Designing a minibinder against a Desulfobulbaceae tetratricopeptide repeat protein

The target is a tetratricopeptide repeat-containing protein from Desulfobulbaceae.

Target sequence: MQKLLFALFLLAMSAGSAAAHGDISKLPDSVQIMQYKMLLYMDANDAETKNNLAMAYVRTKQLDLAVQELEGVLKKDTSNFDALDGMGIILLKQKKADEALKYLERALAINDKDAMLHVHFSLVHEQLKQAEQATAALKKAGELAPGPEGAAAVQNEIKLISQS

Starting binder: DLEEVKEKLKKYSDSGNKEIKKLIKDVIEFLEKMDNKDLSFEETEKSLMKIFEKYKESREKSKKPPYDDIFFLVNNYVVKKLVKRLQ

The predicted pose of the binder on its target:
Amino acid sequence: MQKLLFALFLLAMSAGSAAAHGDISKLPDSVQIMQYKMLLYMDANDAETKNNLAMAYVRTKQLDLAVQELEGVLKKDTSNFDALDGMGIILLKQKKADEALKYLERALAINDKDAMLHVHFSLVHEQLKQAEQATAALKKAGELAPGPEGAAAVQNEIKLISQS
Amino acid sequence: DLEEVKEKLKKYSDSGNKEIKKLIKDVIEFLEKMDNKDLSFEETEKSLMKIFEKYKESREKSKKPPYDDIFFLVNNYVVKKLVKRLQ
């Protein structure tokens, strides 16, 4: 019965559910935040939804709320890649590169092939005035996200984190 | 459209227990209020969550199916309406 309900629900949502995370991410940020909060009413322990909510809070400059969501994820899963990376992003925006590095190194140990993670490392190295390491990290990001779409994603990530 | 959503909600009320019937009444009142005035996103979220929080214990006991179906039907309408307002 629960499987059938979940399948029927996924069919109702899954006219956009495989694309639903993509479709949600294309909505205005205020609508995304509301939608993620409603999903968390359905499943309060959904780490992916909490991580997505945290990033929407980052984009809307609600960093305290973003930290609350990510810390909630890390309490239950200390090795959650997206939550570790998200903490790094928040600390970078706060100009706390030394603290960001601690979270980003933990994320790197889990997955070293994520292009945006290497963008975050390049920004850490920039804040620490380590130009060679910043350049090397940005080069790695470009290798992991090739082509015009990848280059655009890299630039958008830099813009998100570097702007106050 | 609102009338289509209300018709679907009434089907749950017709087959539901006293808790479901009360939930459907609360939800229809909210949807009609939302159609009659522009609530802020914060007011909309808080009001909708306040309604569903009243039934949280009943939802957990019921294995969730009728409450979750109602929640997603309502949320889908609300999201569509808020998105149109931003365009």
């Amino acid at each position: 019965m629960q499987k059938l309900l979940f399948a029927l629900f996924l069919l109702a949502m899954s006219a956009g559910s495989a694309a639903a995370h993509g479709d949600i991410s294309k909505l205005p940020d205020s609508v995304q935040i509301m939608q993620y909060k409603m999903l968390l009413y359905m499943d309060a322990n959904d780490a992916e939804t909490k991580n997505n909510l945290a990033m929407a809070y980052v984009r809307t400059k609600q960093l305290d709320l973003a930290v609350q969501e990510l810390e909630g994820v890390l309490k239950k899963d200390t090795s959650n890649f997206d939550a570790l990376d998200g903490m790094g992003i928040i600390l970078l925006k706060q100009k706390k590169a030394d603290e960001a590095l601690k979270y980003l190194e933990r994320a790197l140990a889990i997955n070293d092939k994520d292009a945006m993670l290497h963008v975050h490392f390049s920004l850490v190295h920039e804040q620490l005035k380590q130009a060679e390491q910043a350049t090397a990290a940005l080069k790695k990001a470009g290798e992991l996200a090739p082509g015009p779409e990848g280059a655009a994603a890299v630039q958008n990530e830099i813009k998100l984190i570097s702007q106050s | 459209d609102l009338e289509e959503v209300k018709e679907k909600l009434k089907k749950y009320s017709d087959s539901g227990n006293k808790e479901i019937k009360k939930l459907i009444k609360d939800v229809i009142e909210f949807l009609e209020k939302m159609d009659n005035k522009d609530l802020s996103f914060e007011e909309t979220e808080k009001s909708l969550m306040k309604i569903f929080e009243k039934y949280k214990e009943s939802r957990e006991k019921s294995k969730k199916p009728p409450y979750d179906d109602i929640f997603f039907l309502v949320n889908n309408y609300v999201v569509k309406k808020l998105v149109k307002r931003l365009q």

None of these binders has been made or tested, so every structure and binding effect is a computed prediction.

Q: Which way does predicted affinity move on changing the binder's phenylalanine 52 to glutamate?

A: Downward. The replacement puts a charge in place of an aromatic ring on helix 3. Neither version can be placed reliably on the target, so contacts cannot explain the drop. The starting design remains the incumbent, the best so far.

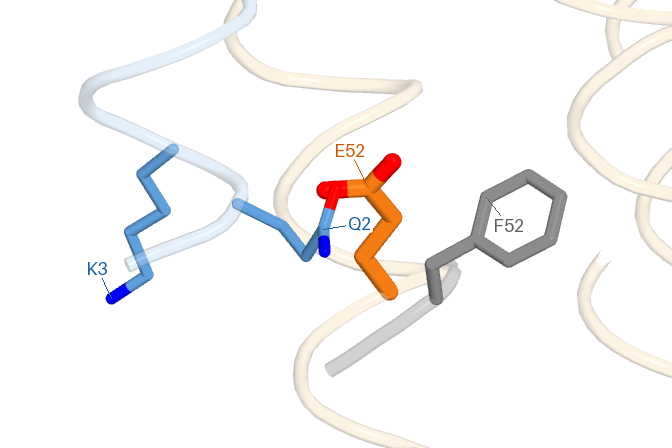
Phenylalanine 52 to glutamate near target Gln2 and Lys3, with the old binder overlaid on the new pose, the old side chain gray, the new one orange and target residues blue. These views use one predicted model apiece and draw its polar contacts as dashes; some don't hold up in repeat predictions, and the text doesn't count them.

Q: Does changing glutamate 53 to lysine and asparagine 75 to tyrosine hurt or help binding?

A: It is predicted to hurt. These positions sit on helices 3 and 4, and the binding geometry is still too uncertain to suggest a reason. Both replacements are dropped.

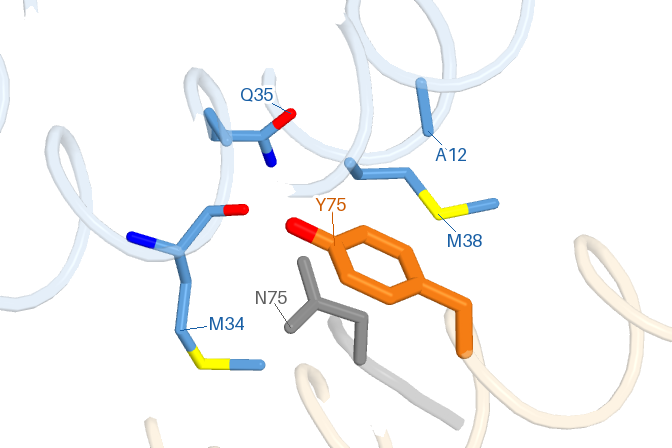
Asparagine 75 to tyrosine, with target Ala12, Met34, Gln35 and Met38.

Q: Would glutamate 53 to lysine with phenylalanine 72 to glycine tighten or loosen the grip on the target?

A: Tighten it, in the prediction, and this variant becomes the incumbent. A well-defined pose emerges, with binder Lys53 against target Tyr41 and binder Gly72, on helix 4, grazing target Phe9. Removing a bulky ring may let the helix approach, but neither replacement is tried alone.

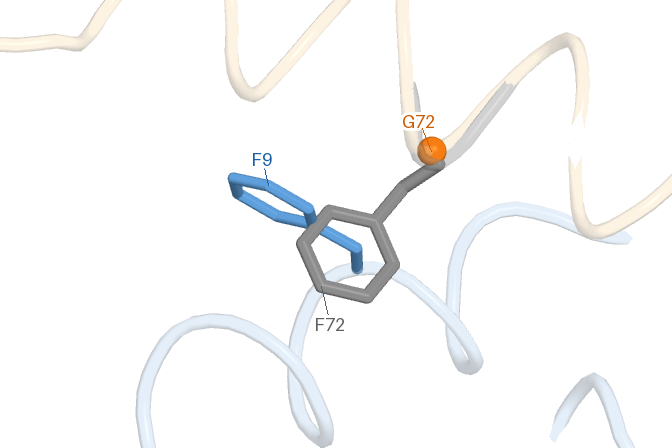
Phenylalanine 72 to glycine near target Phe9, with the old binder overlaid on the new pose.

Q: Would combining phenylalanine 41 to leucine, glutamate 45 to aspartate, leucine 48 to valine and leucine 82 to alanine hurt the binder's grip?

A: Yes, predicted binding weakens sharply. In the incumbent, Phe41 rests on target Ser30, Val31 and Met34, while Glu45 contacts target Met34 and forms a salt bridge with target Lys37. Binder Leu48 and Leu82 meet target Met38 and Met34, respectively. Every replacement is smaller and the pose becomes uncertain, suggesting lost packing or reach. The incumbent stays.

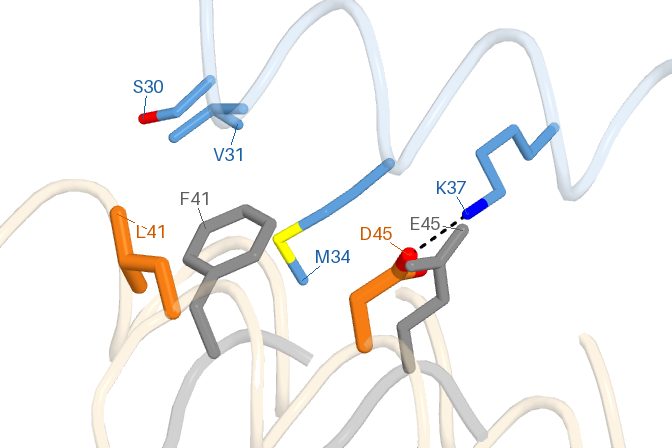
Glutamate 45 to aspartate and phenylalanine 41 to leucine, with target Ser30, Val31, Met34 and Lys37.

Q: Which way does predicted affinity move with serine 40 to threonine?

A: It stays about where it is. Neither side chain at this binder loop position keeps contact with the target. The pose shifts and binder Met49 gains a contact with target Lys37, without clear benefit, so serine stays.

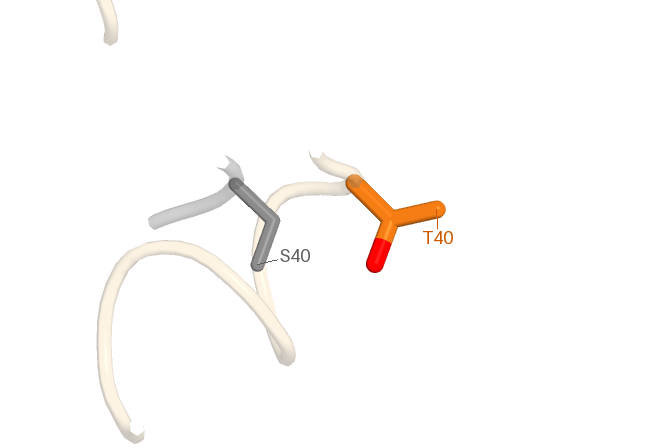
Serine 40 to threonine, with no target residue close enough to show.

Q: Does changing aspartate 68 to asparagine and asparagine 75 to aspartate hurt or help?

A: It hurts predicted binding badly. On the incumbent's helix 4, Asp68 lies against target Phe9 and Asn75 hydrogen-bonds to target Gln35. The variant has no dependable pose and is dropped. Aspartate at 75 would lose the amide's hydrogen-bond donor and bring charge near a greasy surface, though the change at 68 may also contribute.

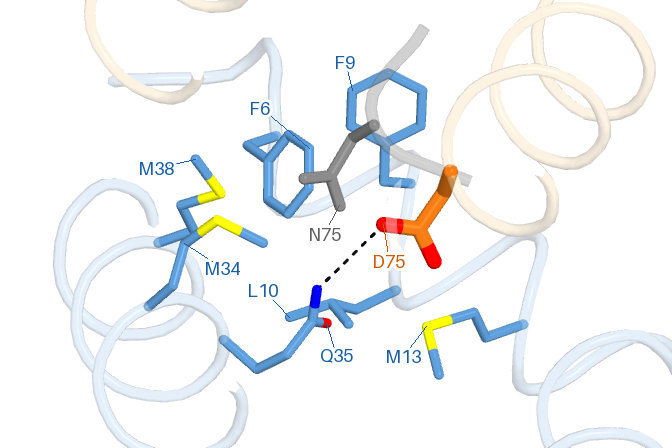
Asparagine 75 to aspartate, with target residues including Phe9, Gln35 and Met38.

Q: Would phenylalanine 41 to tyrosine, glutamate 45 to lysine, lysine 53 to glycine and leucine 86 to lysine together tighten or loosen the grip?

A: Loosen it greatly, by prediction, and the incumbent stands. The pose becomes unreliable. Binder Lys45 would face target Lys37, plausibly turning a salt bridge into repulsion. The other replacements add a hydroxyl near target Val31, remove the side chain resting on target Tyr41 and put a charge by target Pro28, so the blame cannot be assigned to one.

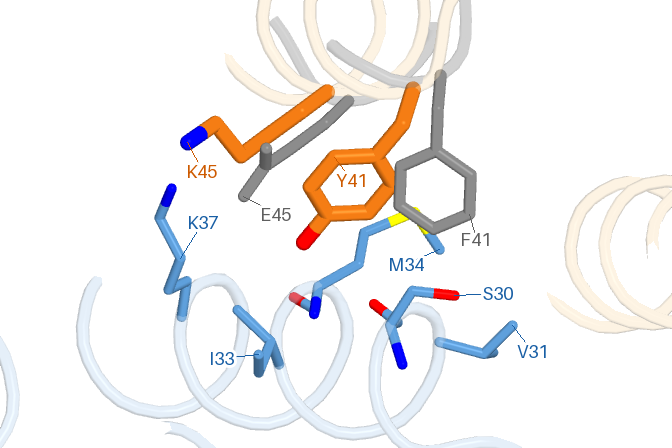
Phenylalanine 41 to tyrosine and glutamate 45 to lysine, overlaid on the earlier pose, with target Ser30, Val31, Ile33, Met34 and Lys37.

Q: Would glutamate 45 to aspartate plus glutamate 60 to aspartate hurt the grip?

A: Yes, it is expected to weaken binding, and both glutamates stay. The charges are preserved, yet the pose turns uncertain. Binder Glu60 has no lasting target contact, whereas Glu45 reaches target Met34 and Lys37. The likelier cause is therefore that aspartate at 45 is too short for those contacts.

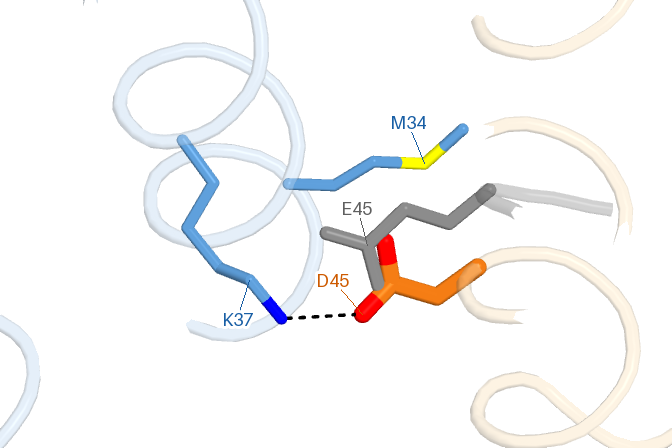
Glutamate 45 to aspartate, with target Met34 and Lys37.

Q: Which way does computed affinity move with lysine 80 to serine?

A: Nowhere much. This helix 4 position makes no consistent target contact with either side chain, which probably explains the indifference. The incumbent keeps its lysine.

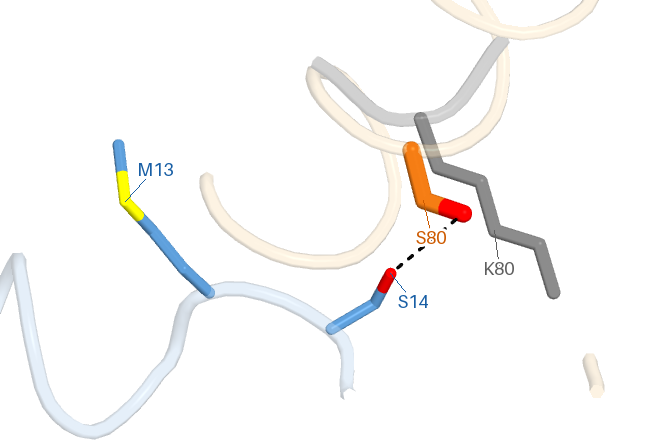
Lysine 80 to serine, with target Met13 and Ser14.

Q: Does changing aspartate 69 to lysine and phenylalanine 71 to methionine hurt or help?

A: It helps predicted binding, giving a new incumbent. Local contacts on helix 4 do not explain why: before and after, position 69 holds no target contact and 71 only brushes target Phe9. The pose shifts, however. Binder Leu48 gains target Met34, and binder Phe52 and Lys56 reach target Met42 as binder Arg59 leaves it. The gain may come from this reseating of helix 3.

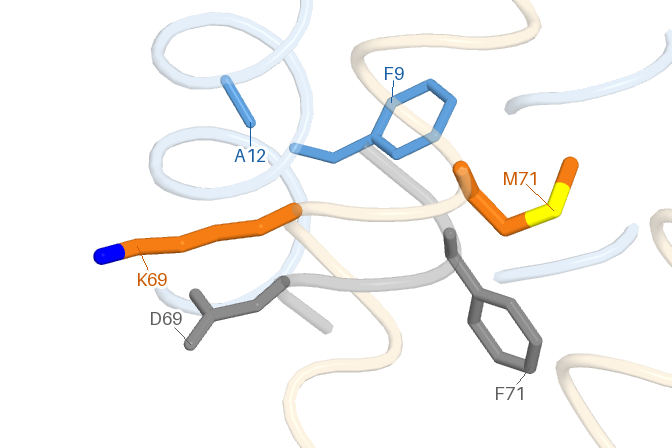
Phenylalanine 71 to methionine and aspartate 69 to lysine, with target Phe9 and Ala12.

Q: Would methionine 71 to glutamate tighten or loosen the grip?

A: The modelled grip loosens severely, so methionine stays. Although binder Met71 only skims target Phe9, this one replacement leaves the pose unresolved. Phenylalanine and methionine both fit here, suggesting that a carboxylate, which is costly to strip of water, is unwelcome beside this nonpolar patch.

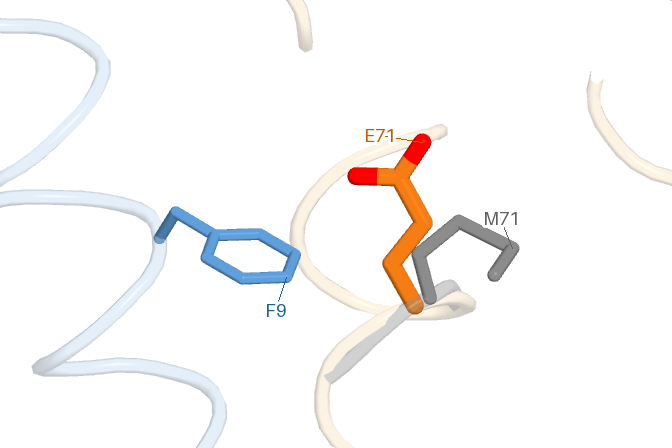
Methionine 71 to glutamate, overlaid on the earlier pose, with target Phe9.

Q: Would phenylalanine 52 to leucine hurt the grip?

A: No, predicted binding improves, and the variant becomes the incumbent. Binder Phe52 contacts target Phe9, Met38, Tyr41 and Met42, and leucine keeps all but Phe9. A lost contact does not itself explain a gain. Perhaps leucine fits more comfortably while staying hydrophobic, unlike the glutamate tried earlier.

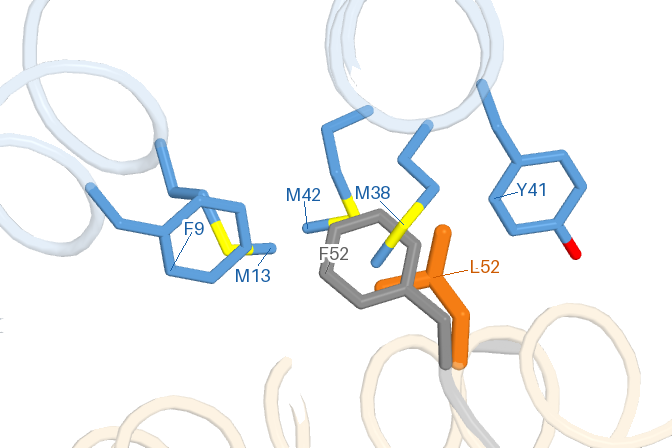
Phenylalanine 52 to leucine, with target Phe9, Met13, Met38, Tyr41 and Met42.

Q: Which way does predicted affinity move with aspartate 68 to serine, leucine 73 to tyrosine, valine 78 to alanine and leucine 82 to isoleucine?

A: Steeply downward, and the incumbent is retained. On its helix 4, Asp68 and Val78 lightly touch target Leu10 and Met34, while Leu73 and Leu82 press against target Phe6 and Met34, respectively. The variant cannot be positioned with confidence. Reshaping this face probably spoils the fit, though no single replacement is isolated.

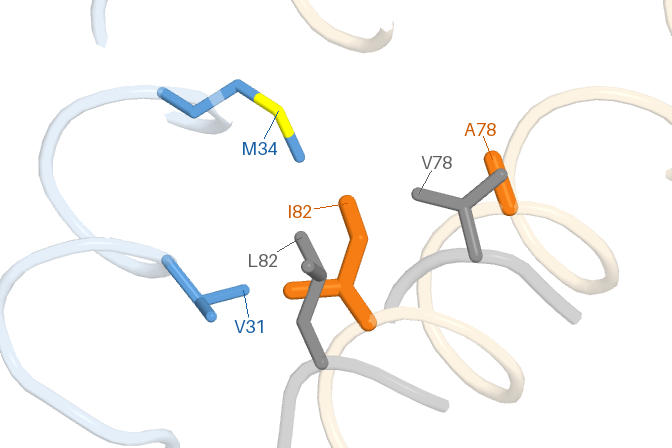
Leucine 82 to isoleucine and valine 78 to alanine, with target Val31 and Met34.

Q: Does changing glutamate 45 to lysine and leucine 48 to alanine hurt or help?

A: It hurts predicted binding heavily, and neither is kept. The incumbent's Glu45 pairs with target Lys37, and its Leu48 covers target Met34 and Met38. Reversing that charge while cutting back the hydrophobic neighbour could explain why no clear pose survives.

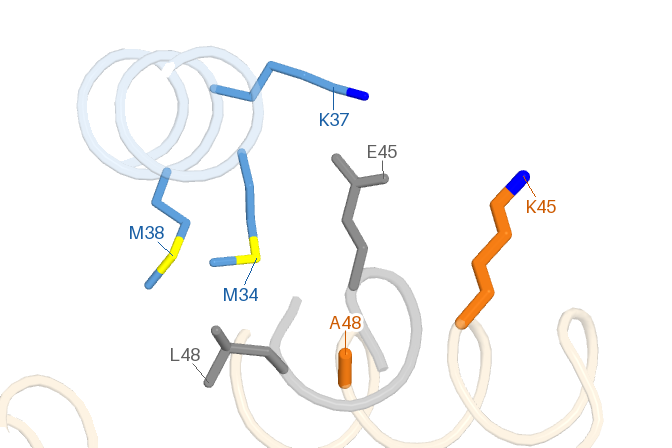
Leucine 48 to alanine and glutamate 45 to lysine, overlaid on the earlier pose, with target Met34, Lys37 and Met38.

Q: Would serine 13 to glutamate, aspartate 14 to asparagine, valine 27 to serine and methionine 49 to phenylalanine together hurt the grip?

A: No, the predicted grip improves, and all four enter the incumbent. The first three, on helices 1 and 2, form no persistent target contact before or after. On helix 3, Phe49 keeps methionine's contacts with target Met38 and Tyr41 and adds target Lys37. Its broad ring is a plausible source of the gain, although the other replacements could act indirectly.

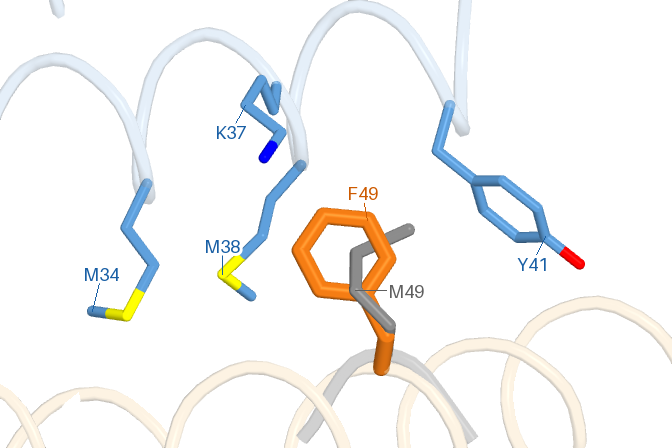
Methionine 49 to phenylalanine, with target Met34, Lys37, Met38 and Tyr41.

This last variant is the best overall, with a confidently modelled interface and far better predicted binding than the start. It carries the replacements Glu13, Asn14, Ser27, Phe49, Leu52, Lys53, Lys69, Met71 and Gly72.

Final binder: DLEEVKEKLKKYENSGNKEIKKLIKDSIEFLEKMDNKDLSFEETEKSLFKILKKYKESREKSKKPPYDKIMGLVNNYVVKKLVKRLQ

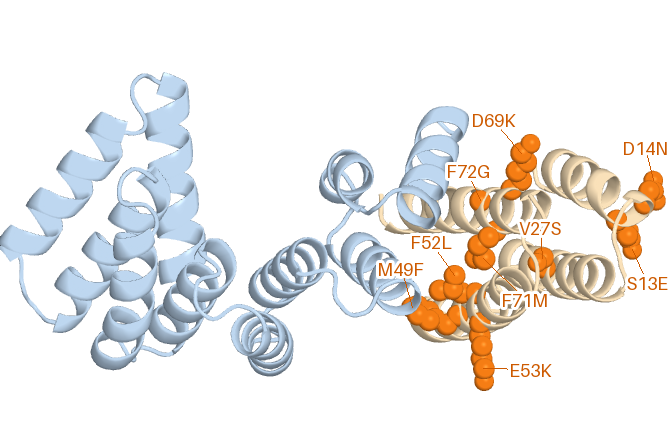
The final complex, with the target pale blue, the binder pale orange and side chains that differ from the start as orange spheres.

The predictions favor a binder whose helix 3 covers the target's Met34, Met38, Tyr41 and Met42 with hydrophobic side chains: leucine at 48 and 52, and phenylalanine at 49. Around these, binder Phe41 meets target Val31, binder Lys53, Tyr55 and Lys56 line target Tyr41 and Met42, and glutamate at 45 supplies the charge and length to reach target Lys37.

On helix 4, they favor methionine at 71 and possibly a tiny residue at 72, near target Phe9. Neutral amides provide hydrogen bonds, from binder Asn75 to target Gln35 and from binder Asn76 to the backbone of target Gln2. Binder Val79, Leu82, Val83 and Leu86 extend the nonpolar cover over target Leu27, Pro28, Val31 and Met34.

The clearest thing to avoid is negative charge at binder position 71, and probably at 52. With less certainty, since these replacements come in groups, the predictions also disfavor shortening Glu45 or reversing its charge, shrinking Leu48, and replacing Phe41, Asn75 or Leu82.